Substitutions in a minibinder against RuvC

The target is the Holliday junction resolvase RuvC from Verrucomicrobiota: MNETQSKHHRILAVAPSTKGVGFAVLEGRDTLVDWGVKSVTGNKNANSLAKVKELITQYQPGVLVLEDTSTKDSRRAPRIKALSRKIIALAATHKVSVKVFSQEQVRAAFFADGQGTKHAIAEILAQRFPEELGSRLPPKRKPWMSEHYQMDIFDAVALALVLRLKNAKPV

The starting binder is: MKSIKKIIKKIILKRLKKIDEELLQEMRILRKKINVLEKKEGNMSPDDKELYKILEKKLDVVFKEFVEVKRQIYELED

Predicted structure:
Amino acid sequence: MNETQSKHHRILAVAPSTKGVGFAVLEGRDTLVDWGVKSVTGNKNANSLAKVKELITQYQPGVLVLEDTSTKDSRRAPRIKALSRKIIALAATHKVSVKVFSQEQVRAAFFADGQGTKHAIAEILAQRFPEELGSRLPPKRKPWMSEHYQMDIFDAVALALVLRLKNAKPV
Amino acid sequence: MKSIKKIIKKIILKRLKKIDEELLQEMRILRKKINVLEKKEGNMSPDDKELYKILEKKLDVVFKEFVEVKRQIYELED
Repeated sequence: MNETQSKHHRILAVAPSTKGVGFAVLEGRDTLVDWGVKSVTGNKNANSLAKVKELITQYQPGVLVLEDTSTKDSRRAPRIKALSRKIIALAATHKVSVKVFSQEQVRAAFFADGQGTKHAIAEILAQRFPEELGSRLPPKRKPWMSEHYQMDIFDAVALALVLRLKNAKPV
Repeated sequence: MKSIKKIIKKIILKRLKKIDEELLQEMRILRKKINVLEKKEGNMSPDDKELYKILEKKLDVVFKEFVEVKRQIYELED
């Protein structure tokens, strides 16, 4: 798809998780216009997909971004992989271009050596968007604790910014 | 004559950018209020659910205004 007007196109990034769907809406190069977590209960994949459909309808994005879960290295649960495939199909039905990035691609965009934690990325994002995200930065968690639900927002914002960073590169 | 048109375009663009910033701030305020309600998940009261619908509708209206203002800014800058 031709992305020549992508500077003005709206990006919807989604981060499916055990709690529902983190999302972020980026306008232009770096304006964060909306963000949050759509929490779901019951039939999680169907209800998460319904929430993503509502976001697509509301924001009419030119591009939807999510994590690439199709690689052998993906640590996502099978339910999350299945939901991600359904989100890609939903975007196609609504004629929304889809971009995917692996966790390694996200880390490489934020750290030259590709070495960084999810929390280190969230710290960078909180500094970049202090009014929107500064109070939402989750504390560092111990390895045996579940991920804080607000991390889904930071995952989504990171994905949206990776797309902008790659579009800003020569070639 | 050319300089007058350039001055008028600059004034309009400045006003549009101010409106753009105001709409962006309004959307952010609305999102913060909606997020408070969304944290309640299944614990929303009927009043909470009604407020949630009102806030979502207002956010949609403000967003449509924001998109129109952005369109006008892009036209004047190009």

All structures and binding outcomes here are predictions from modeled complexes, not measurements.

Q: What does R31K do to the starting binder?

A: It is expected to hurt. Arg31, on the binder's first helix, forms a salt bridge with target Asp34 and a hydrogen bond to the backbone of target Trp35. The shorter lysine may reach them less well in this setting, but the mutant cannot be placed reliably. The starting binder remains the current lead.

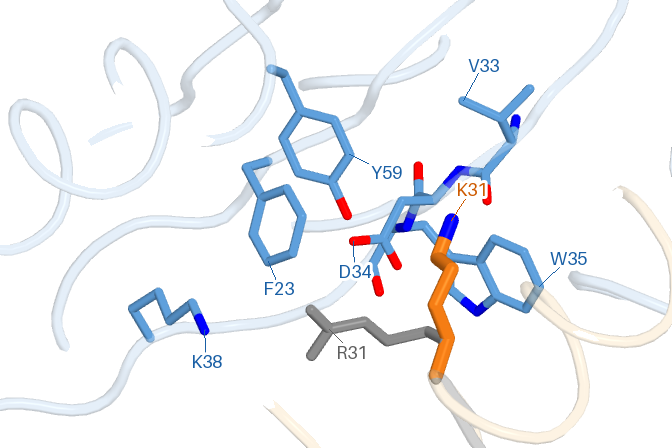
R31K overlaid on the earlier pose near target Asp34 and Trp35, with the old side chain gray, the new one orange and target residues blue. Dashes in these pictures mark polar contacts in a single prediction; the discussion ignores those that don't recur across predictions.

Q: How does D60N fare?

A: This is expected to hurt and is dropped. Asp60, on the binder's second helix, only grazes target Gln58. The mutant's pose is uncertain, so contacts cannot explain the loss.

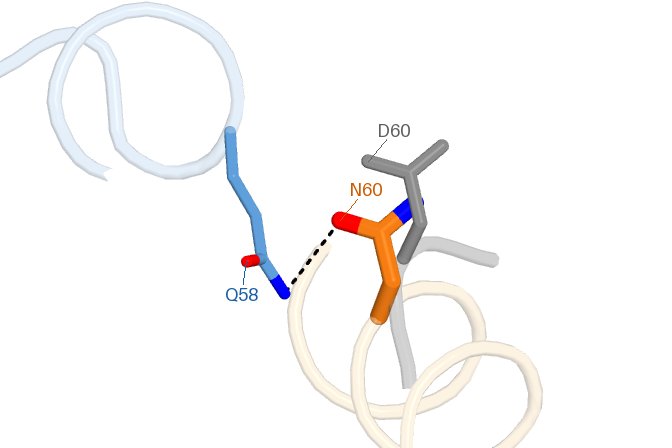
D60N beside target Gln58.

Q: What about V61A, one position along?

A: Trimming this side chain is expected to hurt, so Val61 stays. It has no lasting contact with the target, and the mutant's placement is unreliable, leaving the cause unclear.

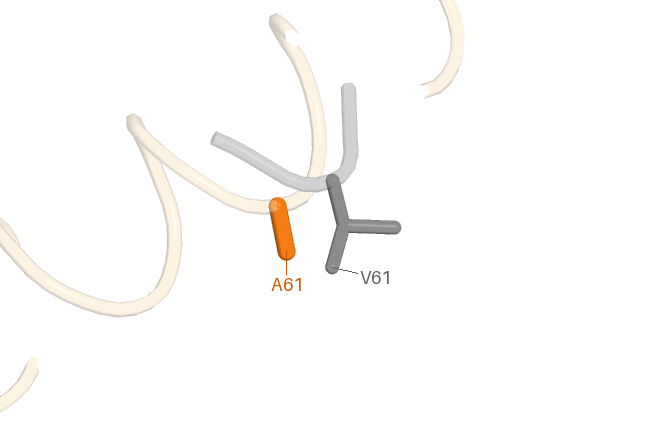
V61A, with no target residue near enough to draw.

Q: What comes of R28K+F66Y+R71N?

A: The set is expected to help and becomes the current lead. Binder Tyr66 still rests against target Glu27 and Val33, and its hydroxyl adds a hydrogen bond to Glu27. Lys28 keeps the salt bridge to target Glu132 but loses arginine's packing, while Asn71 comes lightly against target Arg10 and Gln60. Binder Asp60 and Tyr74 also gain hydrogen bonds, to target Gln58 and Glu27 respectively. No single substitution can be credited.

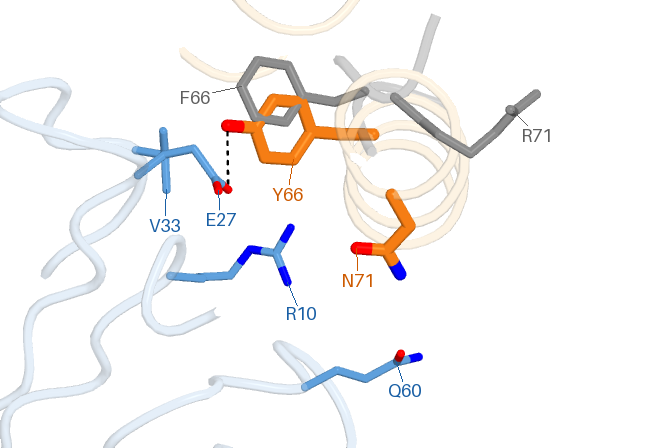
F66Y and R71N among target Arg10, Glu27, Val33 and Gln60.

Q: How does K39L affect the current lead?

A: Leucine is expected to help and is carried forward. Binder Lys39 only brushed target Ser135. Leu39 brushes Ser135 and Gln150, and nearby binder Asn35 gains a hydrogen bond to Ser135. Removing a positive charge near target Arg136 may let this part of the helix settle.

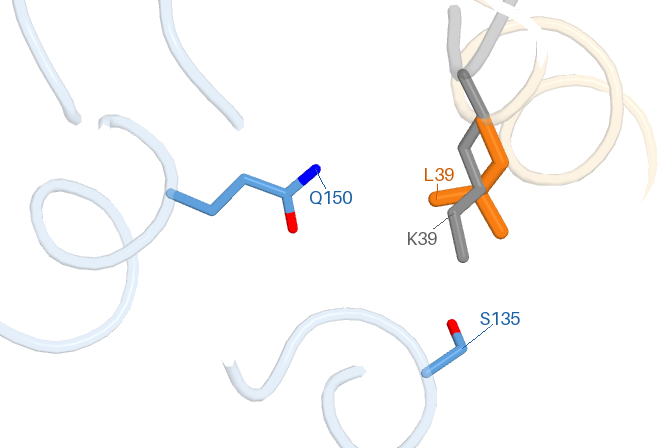
K39L near target Ser135 and Gln150.

Q: What happens with N35T+F63M?

A: The pair is expected to help, giving a new current lead. Binder Thr35 keeps asparagine's hydrogen bond to target Arg136 but not the one to Ser135. Met63 lies against target Asp34 and Tyr59, giving up phenylalanine's contact with Val33. Flexible methionine may fit more easily, though the contacts do not clearly explain the gain.

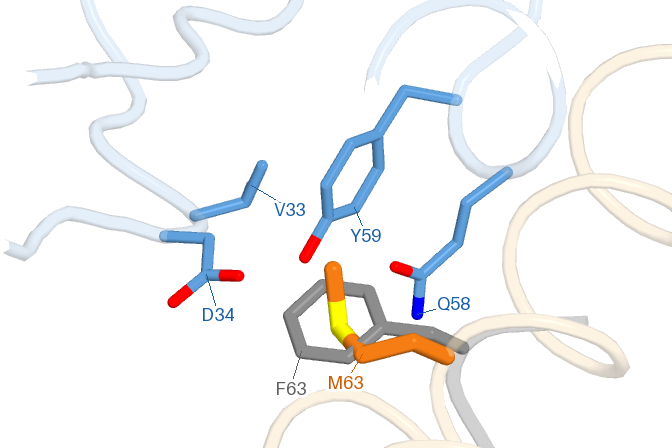
F63M near target Val33, Asp34 and Tyr59.

Q: What is the effect of K70Y?

A: It is expected to hurt badly and is discarded. Binder Tyr70 meets target Glu27 as lysine did, but the pose shifts, and binder Met63 and Val67 lose contact with target Asp34 and Gln60 respectively. The ring's bulk or the loss of positive charge beside a glutamate could be responsible.

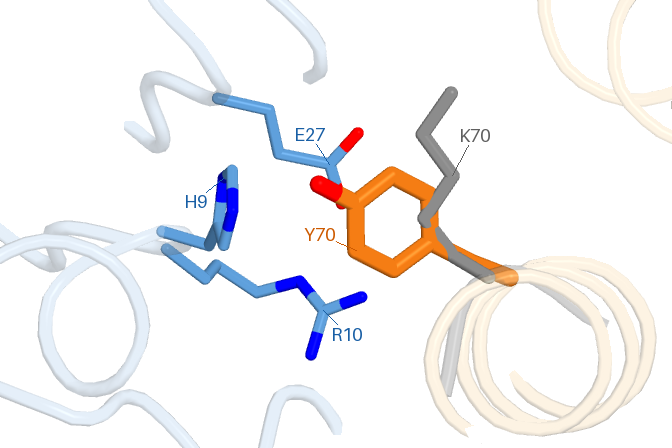
K70Y near target His9, Arg10 and Glu27.

Q: And K70Q?

A: Glutamine is also expected to hurt a great deal, so Lys70 stays. Slender Gln70 still contacts target Glu27, so bulk alone cannot explain both results. Both replacements are neutral, suggesting that lysine's charge matters.

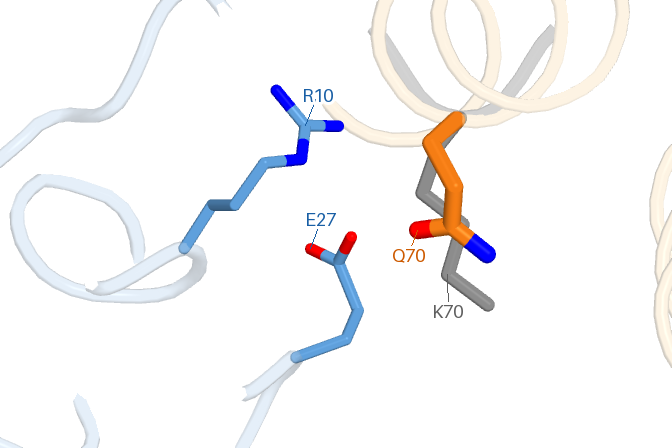
K70Q near target Arg10 and Glu27.

Q: How does L24F+T35V+D60M turn out?

A: This mutant is expected to hurt and is not kept. Binder Phe24 lies against target Thr31, whereas leucine skimmed Val33, and Met60 touches target Gln58 as lightly as aspartate did. Val35 resembles threonine but lacks the hydroxyl, and the hydrogen bond to target Arg136 disappears. That is a plausible cost, though not an isolated one.

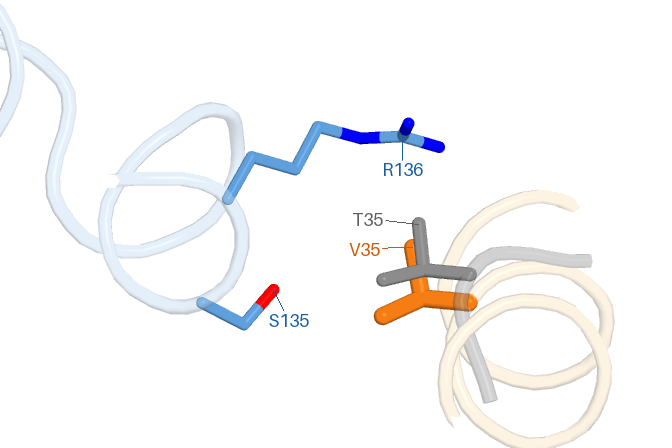
T35V beside target Ser135 and Arg136.

Q: What follows from T35Y+V67Y+Y74D?

A: These are expected to hurt severely, leaving the current lead unchanged. Binder Thr35 had bonded to target Arg136, Val67 had nestled against target Arg10, Tyr59 and Gln60, and Tyr74 had bonded to target Glu27. The new rings may crowd their sites, and Asp74 may repel Glu27, but the mutant has no dependable pose to check.

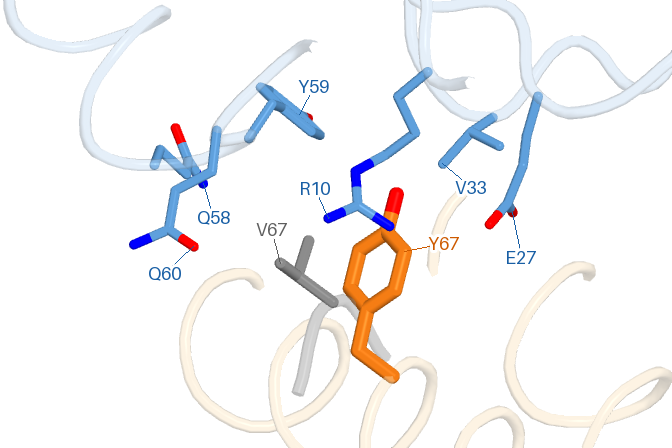
V67Y near target Arg10, Tyr59 and Gln60.

Q: What does L59K do?

A: It is expected to help, and the current lead takes it on. Binder Leu59 made no persistent target contact, whereas Lys59 forms a salt bridge with target Asp34. Binder Arg31 also regains its bond to the target's Trp35 backbone, lost with N35T+F63M. Both helices now offer Asp34 a positive charge, which probably accounts for the gain.

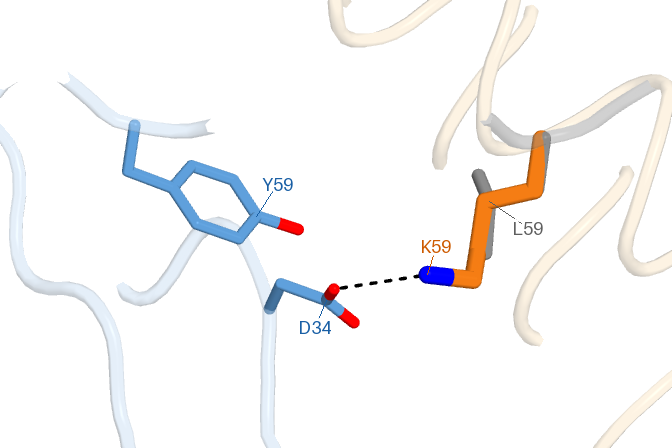
L59K near target Asp34 and Tyr59.

Q: How does V67I compare?

A: Little change is expected, and Val67 is retained. Binder Ile67 sits against the same target residues, Arg10, Tyr59 and Gln60, so the extra carbon seems to fit without adding anything.

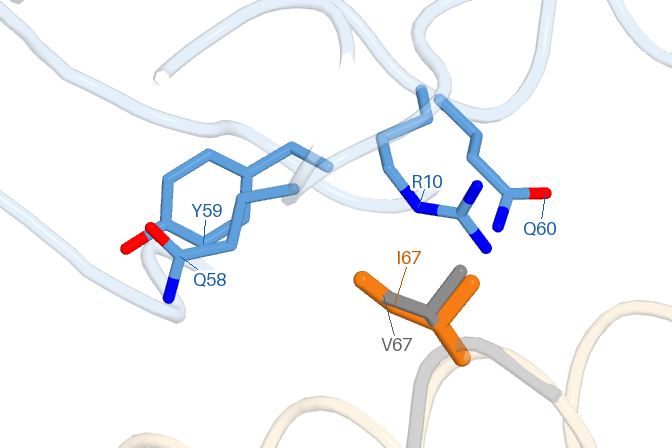
V67I among target Arg10, Tyr59 and Gln60.

Q: What about T35D+D60N+M63V?

A: The combination is expected to make little difference and is not adopted. Binder Asp35 forms a salt bridge with target Arg136 and a hydrogen bond to target Trp35, and Asn60 preserves the bond to target Gln58. The smaller Val63 keeps target Tyr59 but exchanges Val33 and Asp34 for Gln58. Gains and losses may cancel.

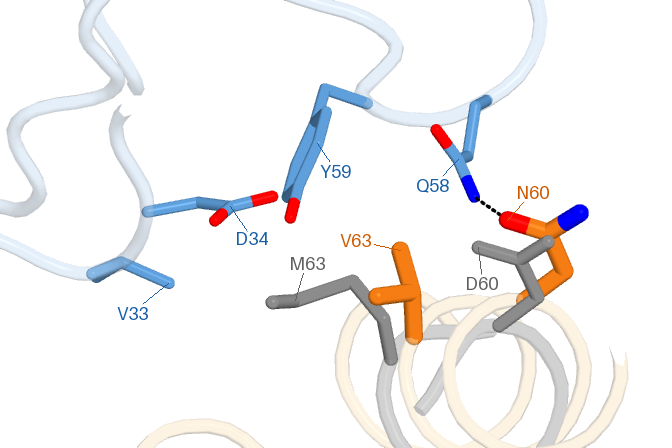
M63V and D60N near target Val33, Asp34, Gln58 and Tyr59.

Q: What happens with R31Y?

A: Tyrosine is expected to hurt sharply and is rejected. Binder Tyr31 lies against target Asp34 and Trp35 and hydrogen-bonds to Asp34 and the Val33 backbone. However, arginine's salt bridge and its bond to the Trp35 backbone are gone. Neutral hydrogen bonds appear to be a poor replacement for the charge pair.

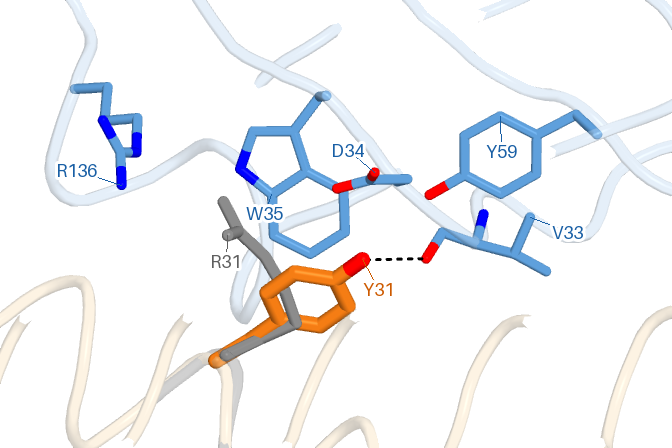
R31Y near target Val33, Asp34 and Trp35.

Q: What is the result of D20A+M27I+R31K+D60N?

A: Together they are expected to help, and this mutant becomes the current lead. Binder Lys31 keeps arginine's salt bridge to target Asp34 and its bond to the Trp35 backbone, while Asn60 still bonds to target Gln58. Ala20, like the aspartate before it, makes no regular contact, and Ile27 skims target Val33 as methionine did. These similar contacts leave the gain unexplained. R31K and D60N were each predicted to hurt the starting binder, so their effects seem to depend on the surrounding sequence.

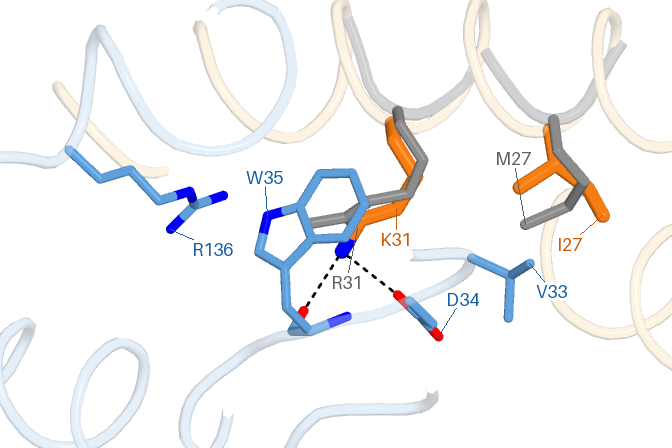
R31K and M27I near target Val33, Asp34, Trp35 and Arg136.

Q: What does Y66F do?

A: It is expected neither to help nor to hurt, and Tyr66 stays. Binder Phe66 loses the hydrogen bond to target Glu27 but still lies against Glu27 and Val33, suggesting the hydroxyl is dispensable here.

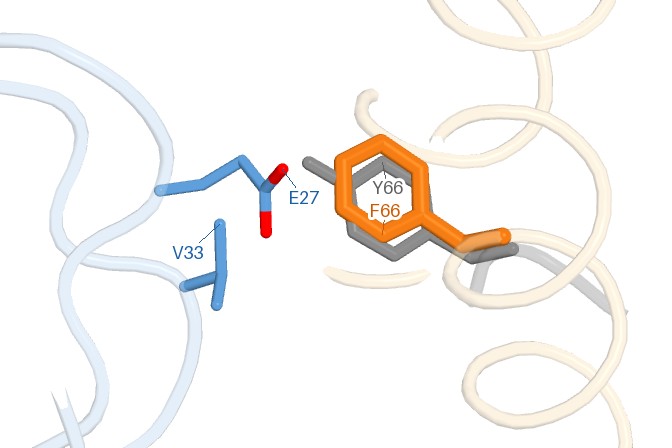
Y66F beside target Glu27 and Val33.

Q: And Y74F?

A: Binding is expected to stay much the same, so Tyr74 is kept. Binder Phe74 gives up the hydrogen bond to target Glu27 and rests against target His9. Binder Lys70 gains a salt bridge with Glu27, which may compensate.

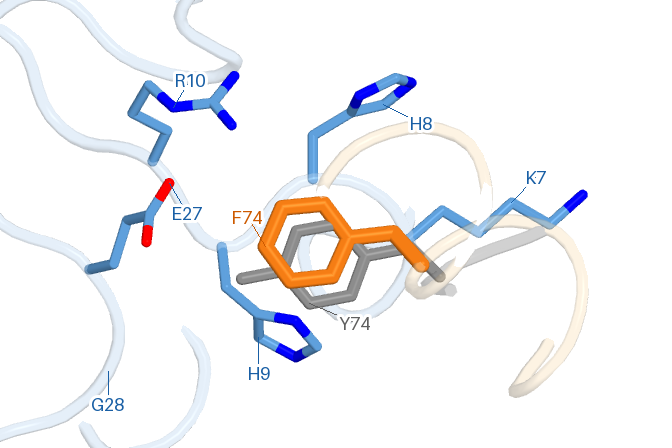
Y74F near target His9, Arg10 and Glu27.

The best design overall is the D20A+M27I+R31K+D60N mutant, which also carries R28K+F66Y+R71N, K39L, N35T+F63M and L59K. It has a confidently modeled interface and is predicted to bind far better than the starting binder.

Its sequence is: MKSIKKIIKKIILKRLKKIAEELLQEIKILKKKITVLELKEGNMSPDDKELYKILEKKKNVVMKEYVEVKNQIYELED

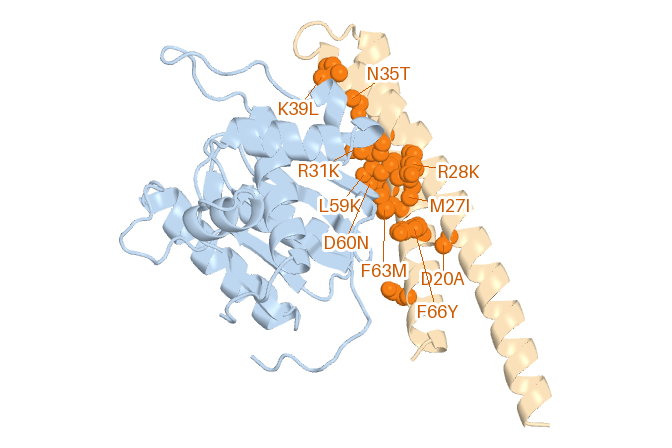
The final complex, with the target pale blue, the binder pale orange and side chains that differ from the start as orange spheres.

Against this target, the predictions favor positive charges facing its acidic residues: lysine or, depending on context, arginine at binder position 31 and lysine at 59 for Asp34, and lysine at 70 for Glu27. Near target Arg136 they favor a small hydrogen-bonding side chain at binder position 35, with Glu38 supplying a salt bridge and leucine preferred to lysine at 39.

Along the binder's second helix, they favor methionine at 63 and valine or isoleucine at 67 against target Tyr59, with tyrosine or phenylalanine at 66 and 74. Binder Asn60 hydrogen-bonds to target Gln58, and Asn71 to target Arg10 and Gln60, though neither is shown to help alone.

The clearest things to avoid are neutral replacements at binder positions 31 and 70. Valine at 35, tyrosine at 35 or 67, and aspartate at 74 are also suspect, although they appear only in combinations.